The target was the UPF0235 protein DCY48_00900 from a Candidatus Magasanikbacteria bacterium.

Target sequence: MQRISITVAPRSSTNTFVGLLPDGSVKIKLRAVPADGEANKALVSFLSKTWHVRKTDMRIISGFSSRKKILEIQDDTFSLDAALKLFQNKH

Starting antibody Fv, numbered sequentially along each chain: VH: EVQLQQSGAELVRPGSSVKISCKGSGYPVTLRDTNWVKQRPGQGLEWIGQIDMNTGATNYNGKFKGKATLTADKSSSTAYMQLSSLTSEDSAVYFCASSFRNLGGLILFWGQGTSVTVSS VL: DIVLTQSPASLTVSLGQRATISCRASESVTKGGLDYLHWYQQKPGQPPKLLIYRADLLLSGIPARFSGSGSRTDFTLTINPVEADDVATYYCQQSKSYPYTFGGGTKLEIK

Structure prediction before any mutation:
């Protein structure tokens, strides 16, 4: 079980896994507007597809209405280190 | 904001001890290691060691065993480094810096540094 | 201990030119297919600032004129084009094995 700090940039032209920010959070651009639950659903869907992790193995545990969120992943095969190397800035 | 704030400059005598603090703010620190790095004037960077902010577990550079002691107070998100038996060779700027376990120990952001001057 | 040897120790380039800084490790910094080699910039009176992590990944917010390459034991930081703001000392650092170690630094100057 891993916890990942996420910084969301909403209202972007495309959904993008940008990379690591200086504060240690992972920057994610989303097309979604910041609405109750909708941005969170879009975030989980995008990361599930991008990181190859089941949606049911991911949940937001902090920052539900904030750009700064903590995501919990319950997939022991997932490595953020590897995801940054393989998938960042790919779409 | 995520920040590491270090205690102020120290002017101390040879043979004494000094304790430097490093307080993190703006995020939970339970998955972090606090690293300590020495830099003498005009010199490069030396890693002293790190402490797991959650468990208190330490790893030391062998060069600094017996010189540096690392402790942490999880409830205040503050790490400490004590330097003992000070000599002029200990005069330096000391940085604290955070690393994350899920980033392979990557040292990511740094405190402002604490100047320690050992003089008679 | 993994010794990191940087070359050159100092480098002078013209504005707009390419600067290349080398870091060689005494043993591999690769673990699980990932290179635990990172690049920092340090200006006088300031803490080091991370530029490149895992050999070639650019930290978000760092200008694209900084890039990293290499694997295992041989690594390169490239600055192209060099700008006035790049006057600093550059360090490589490994986090593959304890104790973590830094290279000796490369001082970049502009003529």
């Amino acid at each position: 079980m891993q916890r990942i700090s996420i910084t969301v940039a909403p209202r972007s032209s495309t959904n993008t896994f940008v990379g690591l920010l200086p504060d240690g959070s992972v920057k994610i651009k989303l097309r979604a507007v910041p609405a109750d639950g909708e941005a969170n659903k879009a975030l989980v869907s995008f990361l599930s597809k991008t990181w190859h992790v089941r949606k049911t193995d991911m949940r937001i545990i902090s920052g539900f209405s904030s750009r700064k969120k903590i995501l919990e992943i319950q997939d022991d095969t997932f490595s953020l280190d590897a995801a940054l190397k393989l998938f960042q800035n790919k779409h | 904001e995520v920040q590491l704030q270090q205690s102020g400059a120290e002017l101390v005598r040879p043979g004494s001890s000094v304790k430097i603090s490093c307080k993190g703010s703006g995020y939970p620190v339970t998955l972090r290691d606090t690293n300590w790095v020495k830099q003498r004037p005009g010199q490069g960077l030396e890693w002293i060691g790190q402490i797991d902010m959650n468990t208190g577990a330490t790893n030391y550079n062998g060069k600094f065993k017996g010189k540096a002691t690392l402790t942490a107070d999880k409830s205040s998100s503050t790490a400490y480094m004590q330097l003992s038996s000070l000599t002029s060779e200990d005069s330096a700027v000391y940085f604290c810096a955070s690393s994350f376990r899920n980033l392979g120990g990557l040292i990511l952001f740094w405190g402002q540094g604490t100047s320690v001057t050992v003089s008679s | 201990d993994i010794v990191l040897t940087q070359s050159p120790a100092s480098l002078t380039v013209s504005l707009g030119q390419r600067a290349t800084i080398s870091c060689r490790a005494s043993e591999s910094v690769t673990k699980g297919g990932l290179d635990y080699l990172h690049w920092y910039q340090q200006k006088p009176g300031q803490p080091p600032k991370l530029l490149i992590y895992r050999a070639d990944l650019l930290l978000s917010g760092i200008p694209a004129r900084f890039s990293g390459s290499g694997s295992r034991t041989d690594f390169t930081l490239t600055i192209n084009p060099v700008e006035a703001d790049d006057v600093a000392t550059y360090y490589c650092q490994q986090s593959k094995s304890y104790p973590y170690t830094f290279g000796g630094g490369t001082k970049l100057e502009i003529k």

All structures and binding outcomes described here were predicted by computer, and none was measured.

In the first round, the binder with light D56S and light L59P was predicted to fall far short of the starting design, which remained the current lead. Light D56 had formed a salt bridge with target K85, and light L59 had rested against target L20, L21 and P22. The variant could not be placed reliably on the target. Serine removes a charge and proline constrains the backbone, so either change could have been responsible.

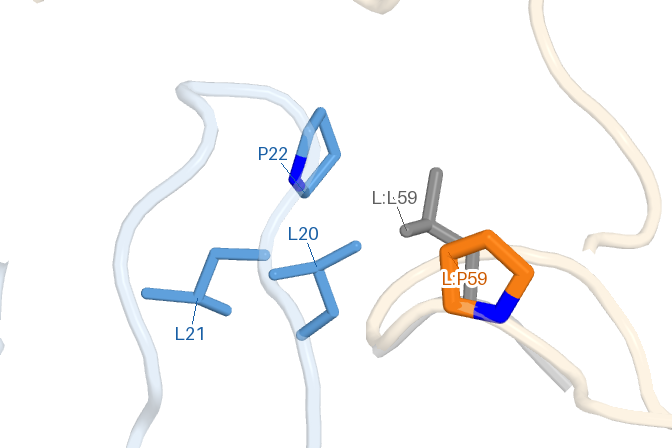
Light L59P beside target L20, L21 and P22, with the old side chain gray, the new one orange and the target's residues blue. Each close-up shows one of several predicted models, with close polar atoms joined by dashes; the discussion ignores those that don't recur across predictions.

Under light L34V, in round two, predicted binding was far worse. The leucine had lain against D81 and K85 on the target's helix, and no dependable pose emerged with valine. Because valine is also hydrophobic, the loss suggested that leucine's longer reach or its shape mattered here.

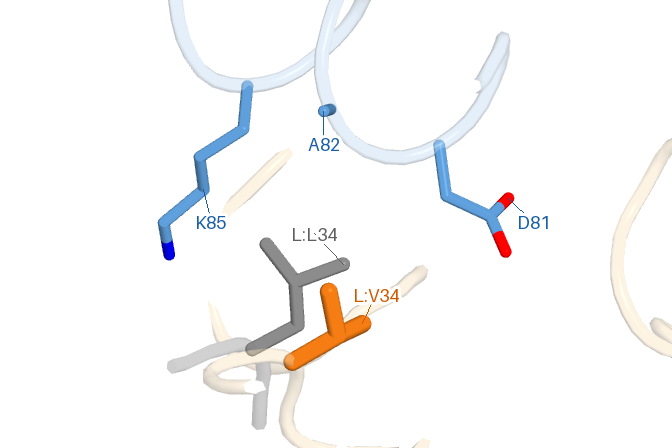
Light L34V with target D81, A82 and K85.

Round three paired heavy F109Y with light L59F, and predicted binding went down sharply. Heavy F109 had touched target D23, next to the L20 to P22 stretch covered by light L59. Both changes enlarged a side chain and may have crowded this region, but the modelled complex was too uncertain to show it.

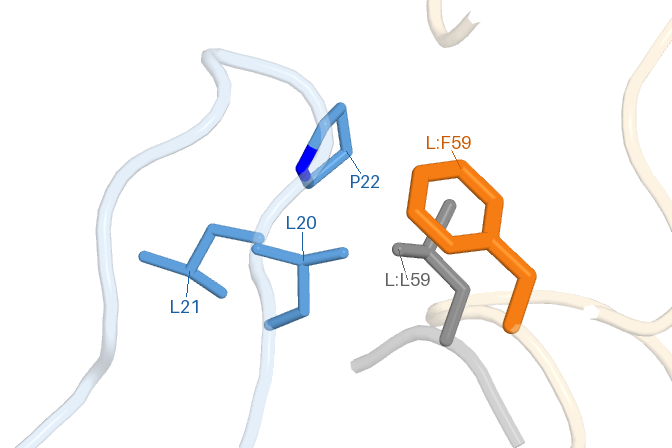
Light L59F with target L20, L21 and P22.

Relative to the current lead, light D56T made the predicted interaction weaker in round four. The salt bridge to target K85 became a hydrogen bond, and light Y53 lost its hydrogen bond to target Q88, although heavy L31 gained contact with target R3. A neutral hydroxyl appeared to be a poorer partner for the lysine than a carboxylate.

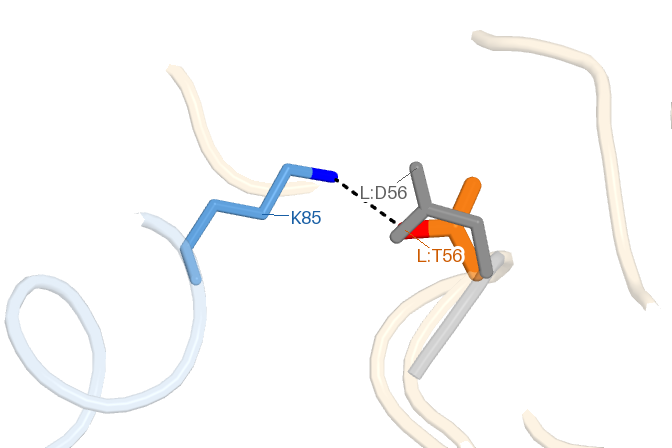
Light D56T with target K85.

Round five changed the binder by light L57F and light L59I, and a severe impairment of predicted binding followed. Light L57 had sat against target L84 and K85, and light L59 against target L20 to P22. With no trustworthy pose, the effect of the bulkier ring could not be separated from that of isoleucine's different branching.

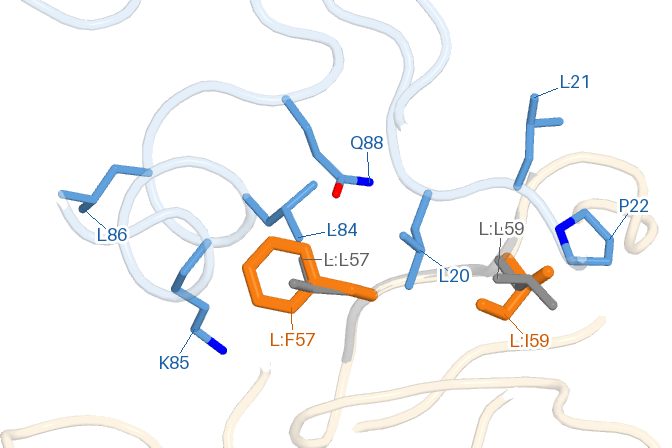
Light L57F and L59I laid onto the earlier design's pose, near target L20 to P22, L84 and K85.

In round six, the binder with light S60Q was predicted to outbind the current lead, and it took over that role. Serine had touched target L21 and shared a backbone-to-backbone hydrogen bond with target L20. Glutamine kept both and also lay along target V18, G19 and L20. The longer side chain probably helped by covering more of this strand without disturbing the backbone pairing.

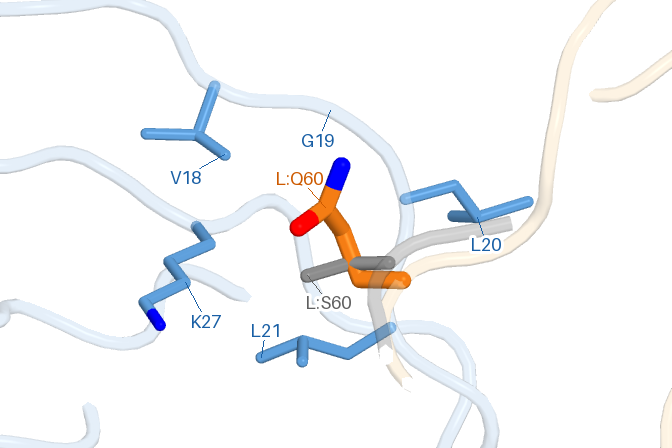
Light S60Q with target V18, G19, L20 and L21.

Under light L57F and light L59G, in round seven, computed binding was far worse, and no reliable pose was found. Glycine removed the side chain that had met target L20 to P22, a plausible cause. However, the phenylalanine replacing the leucine at target L84 and K85 had also been present in round five and could have contributed both times.

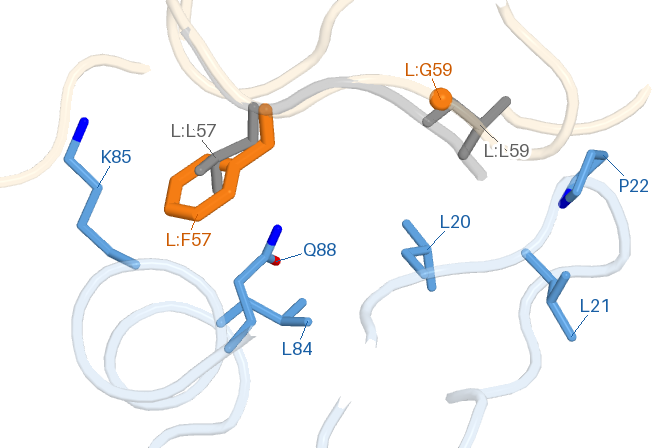
Light L57F and L59G laid onto the earlier design's pose, near target L20 to P22, L84 and K85.

Round eight brought heavy G104R and heavy F109L: predicted binding went up, and both were carried forward. The backbone of heavy G104 had hydrogen-bonded to target D81, which arginine only grazed. Heavy F109 had leaned on target D23, whereas leucine merely brushed target P22. Heavy P28 gained contact with target I70, but heavy L108 left target P22 and light Y36 lost its hydrogen bond to target D81. These contacts, mostly losses, did not explain the improvement.

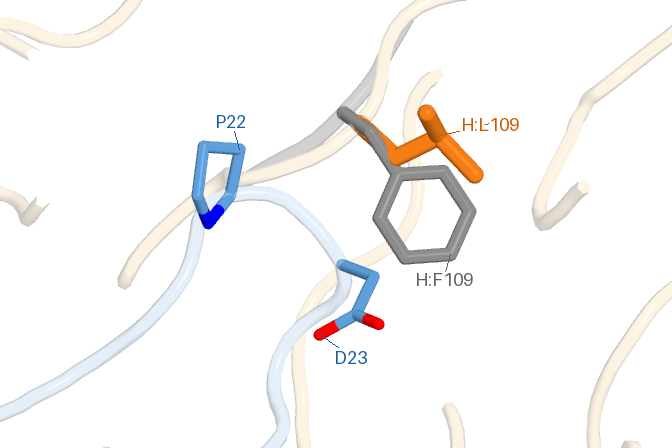
Heavy F109L with target P22 and D23.

Compared with the current lead, light Y36W and light L57M made the modelled interaction far weaker in round nine. Tryptophan settled against target D81, which tyrosine had scarcely reached. Methionine kept leucine's contacts with target L84 and K85 and added Q88, while light Y53 lost its hydrogen bond to that glutamine. Added contact evidently did not ensure a better fit, though neither change could be blamed alone.

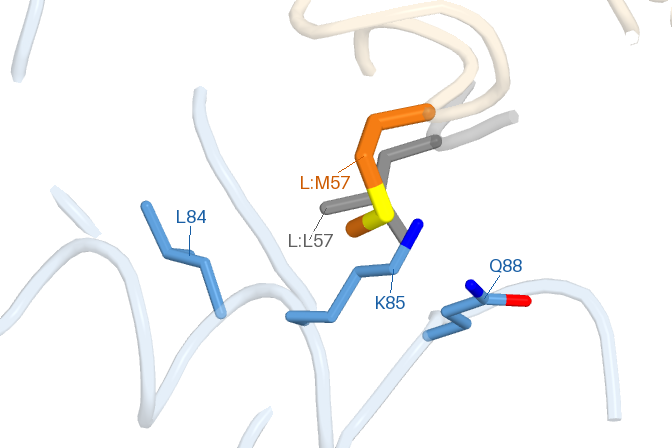
Light L57M with target L84, K85 and Q88.

Round ten introduced heavy L103F, and the predicted result was impaired binding. Leucine had nestled among target L20, L80 and D81, and phenylalanine exchanged the D81 contact for one with L84. Light L57 now touched target Q88, and light Y53 again lost its bond to it. The ring suited these leucines chemically, so its size or shape was the likelier problem.

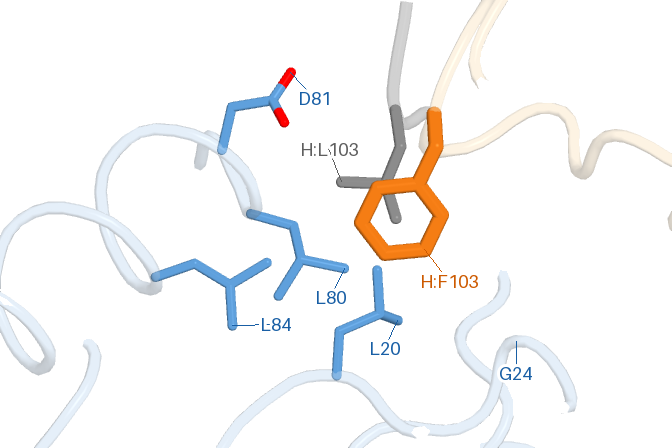
Heavy L103F with target L20, L80, D81 and L84.

In round eleven, the binder with heavy F100P surpassed the current lead in predicted binding and replaced it. Phenylalanine had only skimmed target R3, I4, S5, G24 and L80, and proline skimmed G24 alone. Elsewhere, heavy L31 met target I70, heavy L108 regained target P22, and light Q60 hydrogen-bonded to the backbone of target V18, while heavy N102 lost its bond to the backbone of target R3. Proline may have acted indirectly, by shaping the CDR-H3 loop.

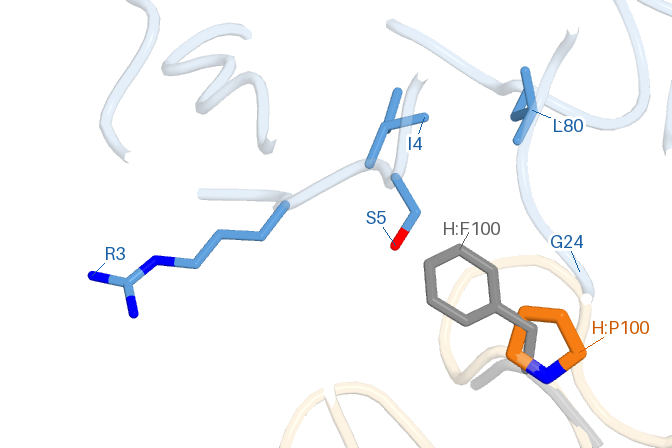
Heavy F100P with target R3, I4, S5, G24 and L80.

Under heavy N102D and light R54Y, in round twelve, predicted binding was better, and both changes were kept. Aspartate rested on target Q2 and L80, which asparagine had hardly touched. Tyrosine gave up arginine's salt bridge to target D81 and lay against that residue instead, with its backbone still bonded to target K85. Hydrogen bonds formed from light Y36 to target D81 and from light Y53 to the backbone of target L20, although light Q60 released target V18 and G19. This round alone could not apportion the credit.

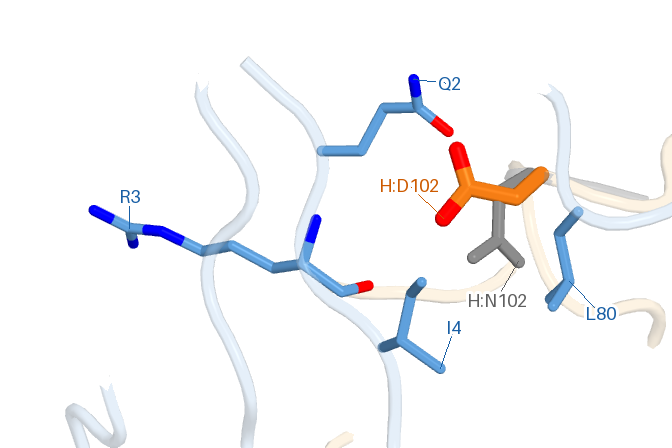
Heavy N102D with target Q2, R3, I4 and L80.

Round thirteen tried heavy L31W, and predicted binding went down. Leucine had spanned target R3 and I70, whereas tryptophan found no lasting contact. Heavy P28 also lost target I70, and heavy P100 lost target G24, suggesting that the indole was too large to sit where leucine had.

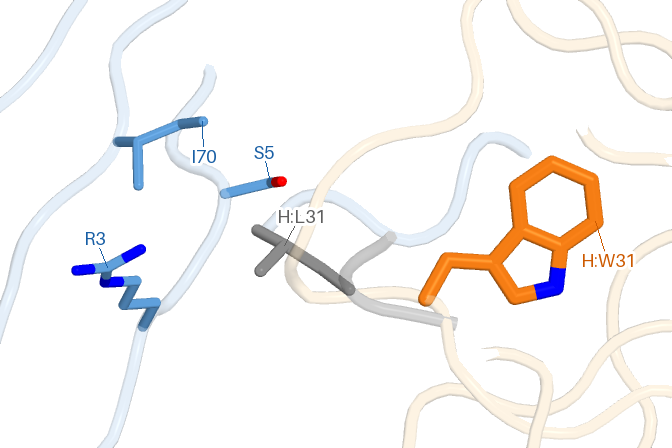
Heavy L31W with target R3, S5 and I70.

Relative to the current lead, heavy D102N left the predicted interaction about as strong in round fourteen, and aspartate was retained. Asparagine kept the contact with target L80 and met target Q2 through a hydrogen bond. Since this reversal cost little or nothing, light R54Y had probably supplied most of the gain in round twelve.

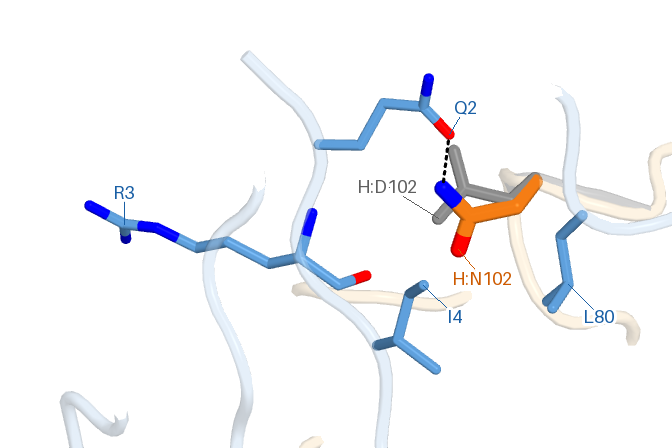
Heavy D102N with target Q2, R3, I4 and L80.

Round fifteen altered the binder by light L57R and light L59W, and a large loss of predicted binding followed. Arginine touched target K85 and Q88 and hydrogen-bonded to the K85 backbone, but gave up leucine's hydrophobic contact with target L84. Tryptophan still covered target L20 to P22. Heavy P100, D102 and L108 lost target G24, Q2 and P22 respectively, as though the larger light-chain residues had loosened the seating of CDR-H3.

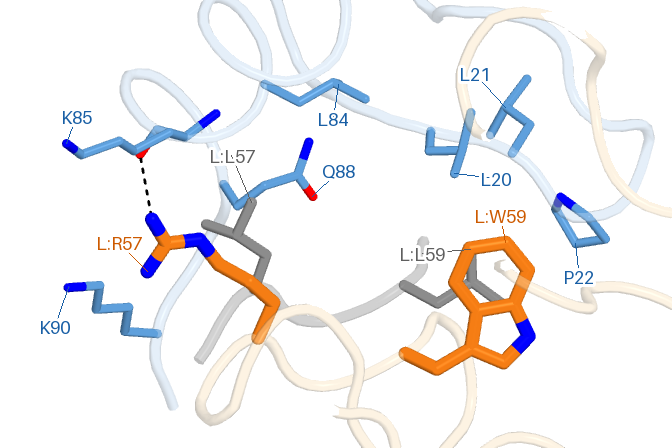
Light L57R and L59W with target L20 to P22, L84, K85 and Q88.

In round sixteen, the binder with light L59Y was predicted to underperform the current lead by a wide margin. Leucine had covered target L20, L21 and P22, but tyrosine held only L20. Heavy P28, L31 and P100 lost target I70, R3 and G24 respectively, and new contacts with target P22, D23 and D81 did not compensate. This single change showed that light position 59 was sensitive in its own right, probably to shape.

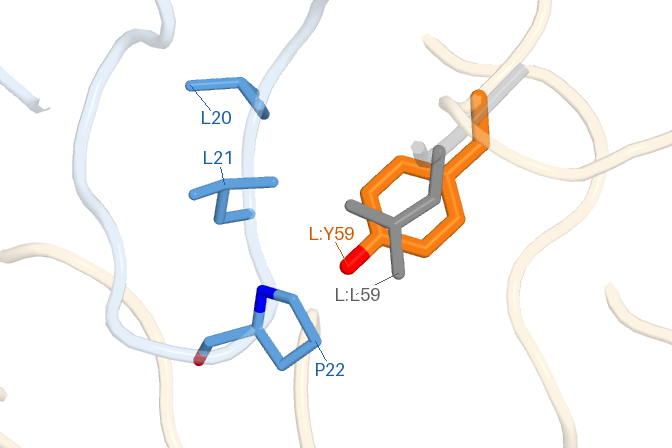
Light L59Y with target L20, L21 and P22.

Under heavy L109F and light Y54N, in round seventeen, modelled binding was far worse. Phenylalanine recovered its contact with target D23, but asparagine only grazed target D81 and K85, which tyrosine had engaged. The binder shifted, with heavy V2 leaving target D23 and heavy L31 leaving target R3 and I70. Losing the tyrosine was a plausible cause, though the restored phenylalanine could have contributed.

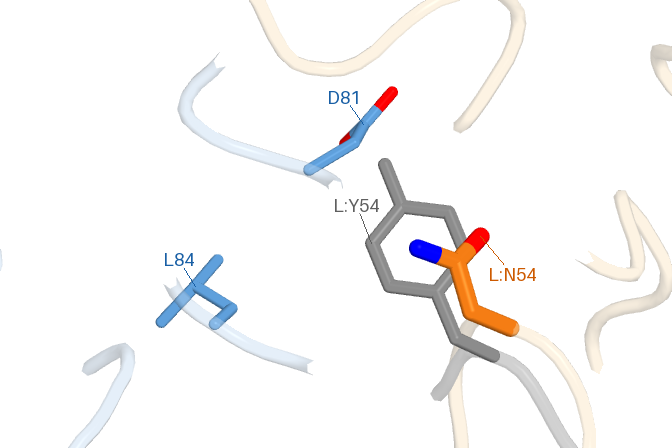
Light Y54N with target D81 and L84.

The best design overall came from round twelve and carried heavy F100P, N102D, G104R and F109L with light R54Y and S60Q. It was predicted to bind far better than the starting design, through a confidently modelled interface.

Final sequence: VH: EVQLQQSGAELVRPGSSVKISCKGSGYPVTLRDTNWVKQRPGQGLEWIGQIDMNTGATNYNGKFKGKATLTADKSSSTAYMQLSSLTSEDSAVYFCASSPRDLRGLILLWGQGTSVTVSS VL: DIVLTQSPASLTVSLGQRATISCRASESVTKGGLDYLHWYQQKPGQPPKLLIYYADLLLQGIPARFSGSGSRTDFTLTINPVEADDVATYYCQQSKSYPYTFGGGTKLEIK

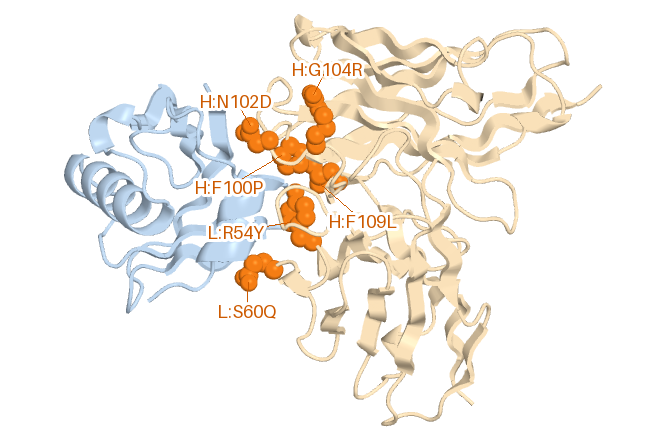
The final complex, with the target pale blue, the binder pale orange and the side chains that differ from the start as orange spheres.

The predictions favored a binder that held both the target's L20 to G24 stretch and its L80 to K85 helix. Along the first, they favored leucine at light 59 and glutamine at light 60, whose backbone paired with target L20. Along the helix, they favored leucine at light 34, a carboxylate at light 56 for target K85, and tyrosine at light 54, even over an arginine that paired with target D81. Leucine at light 57 also appeared preferable, although it was never changed alone.

In the heavy chain, leucine was preferred to the aromatic replacement both at 103, between the two target surfaces, and at 31, against target R3 and I70. Proline was favored at heavy 100, either aspartate or asparagine served at heavy 102, and heavy R104 and L109 were supported only as a pair. The changes to avoid, on these predictions, were shortening light L34, neutralizing light D56, putting large rings in place of the contact leucines, and replacing light L59, since every design that did so fared far worse.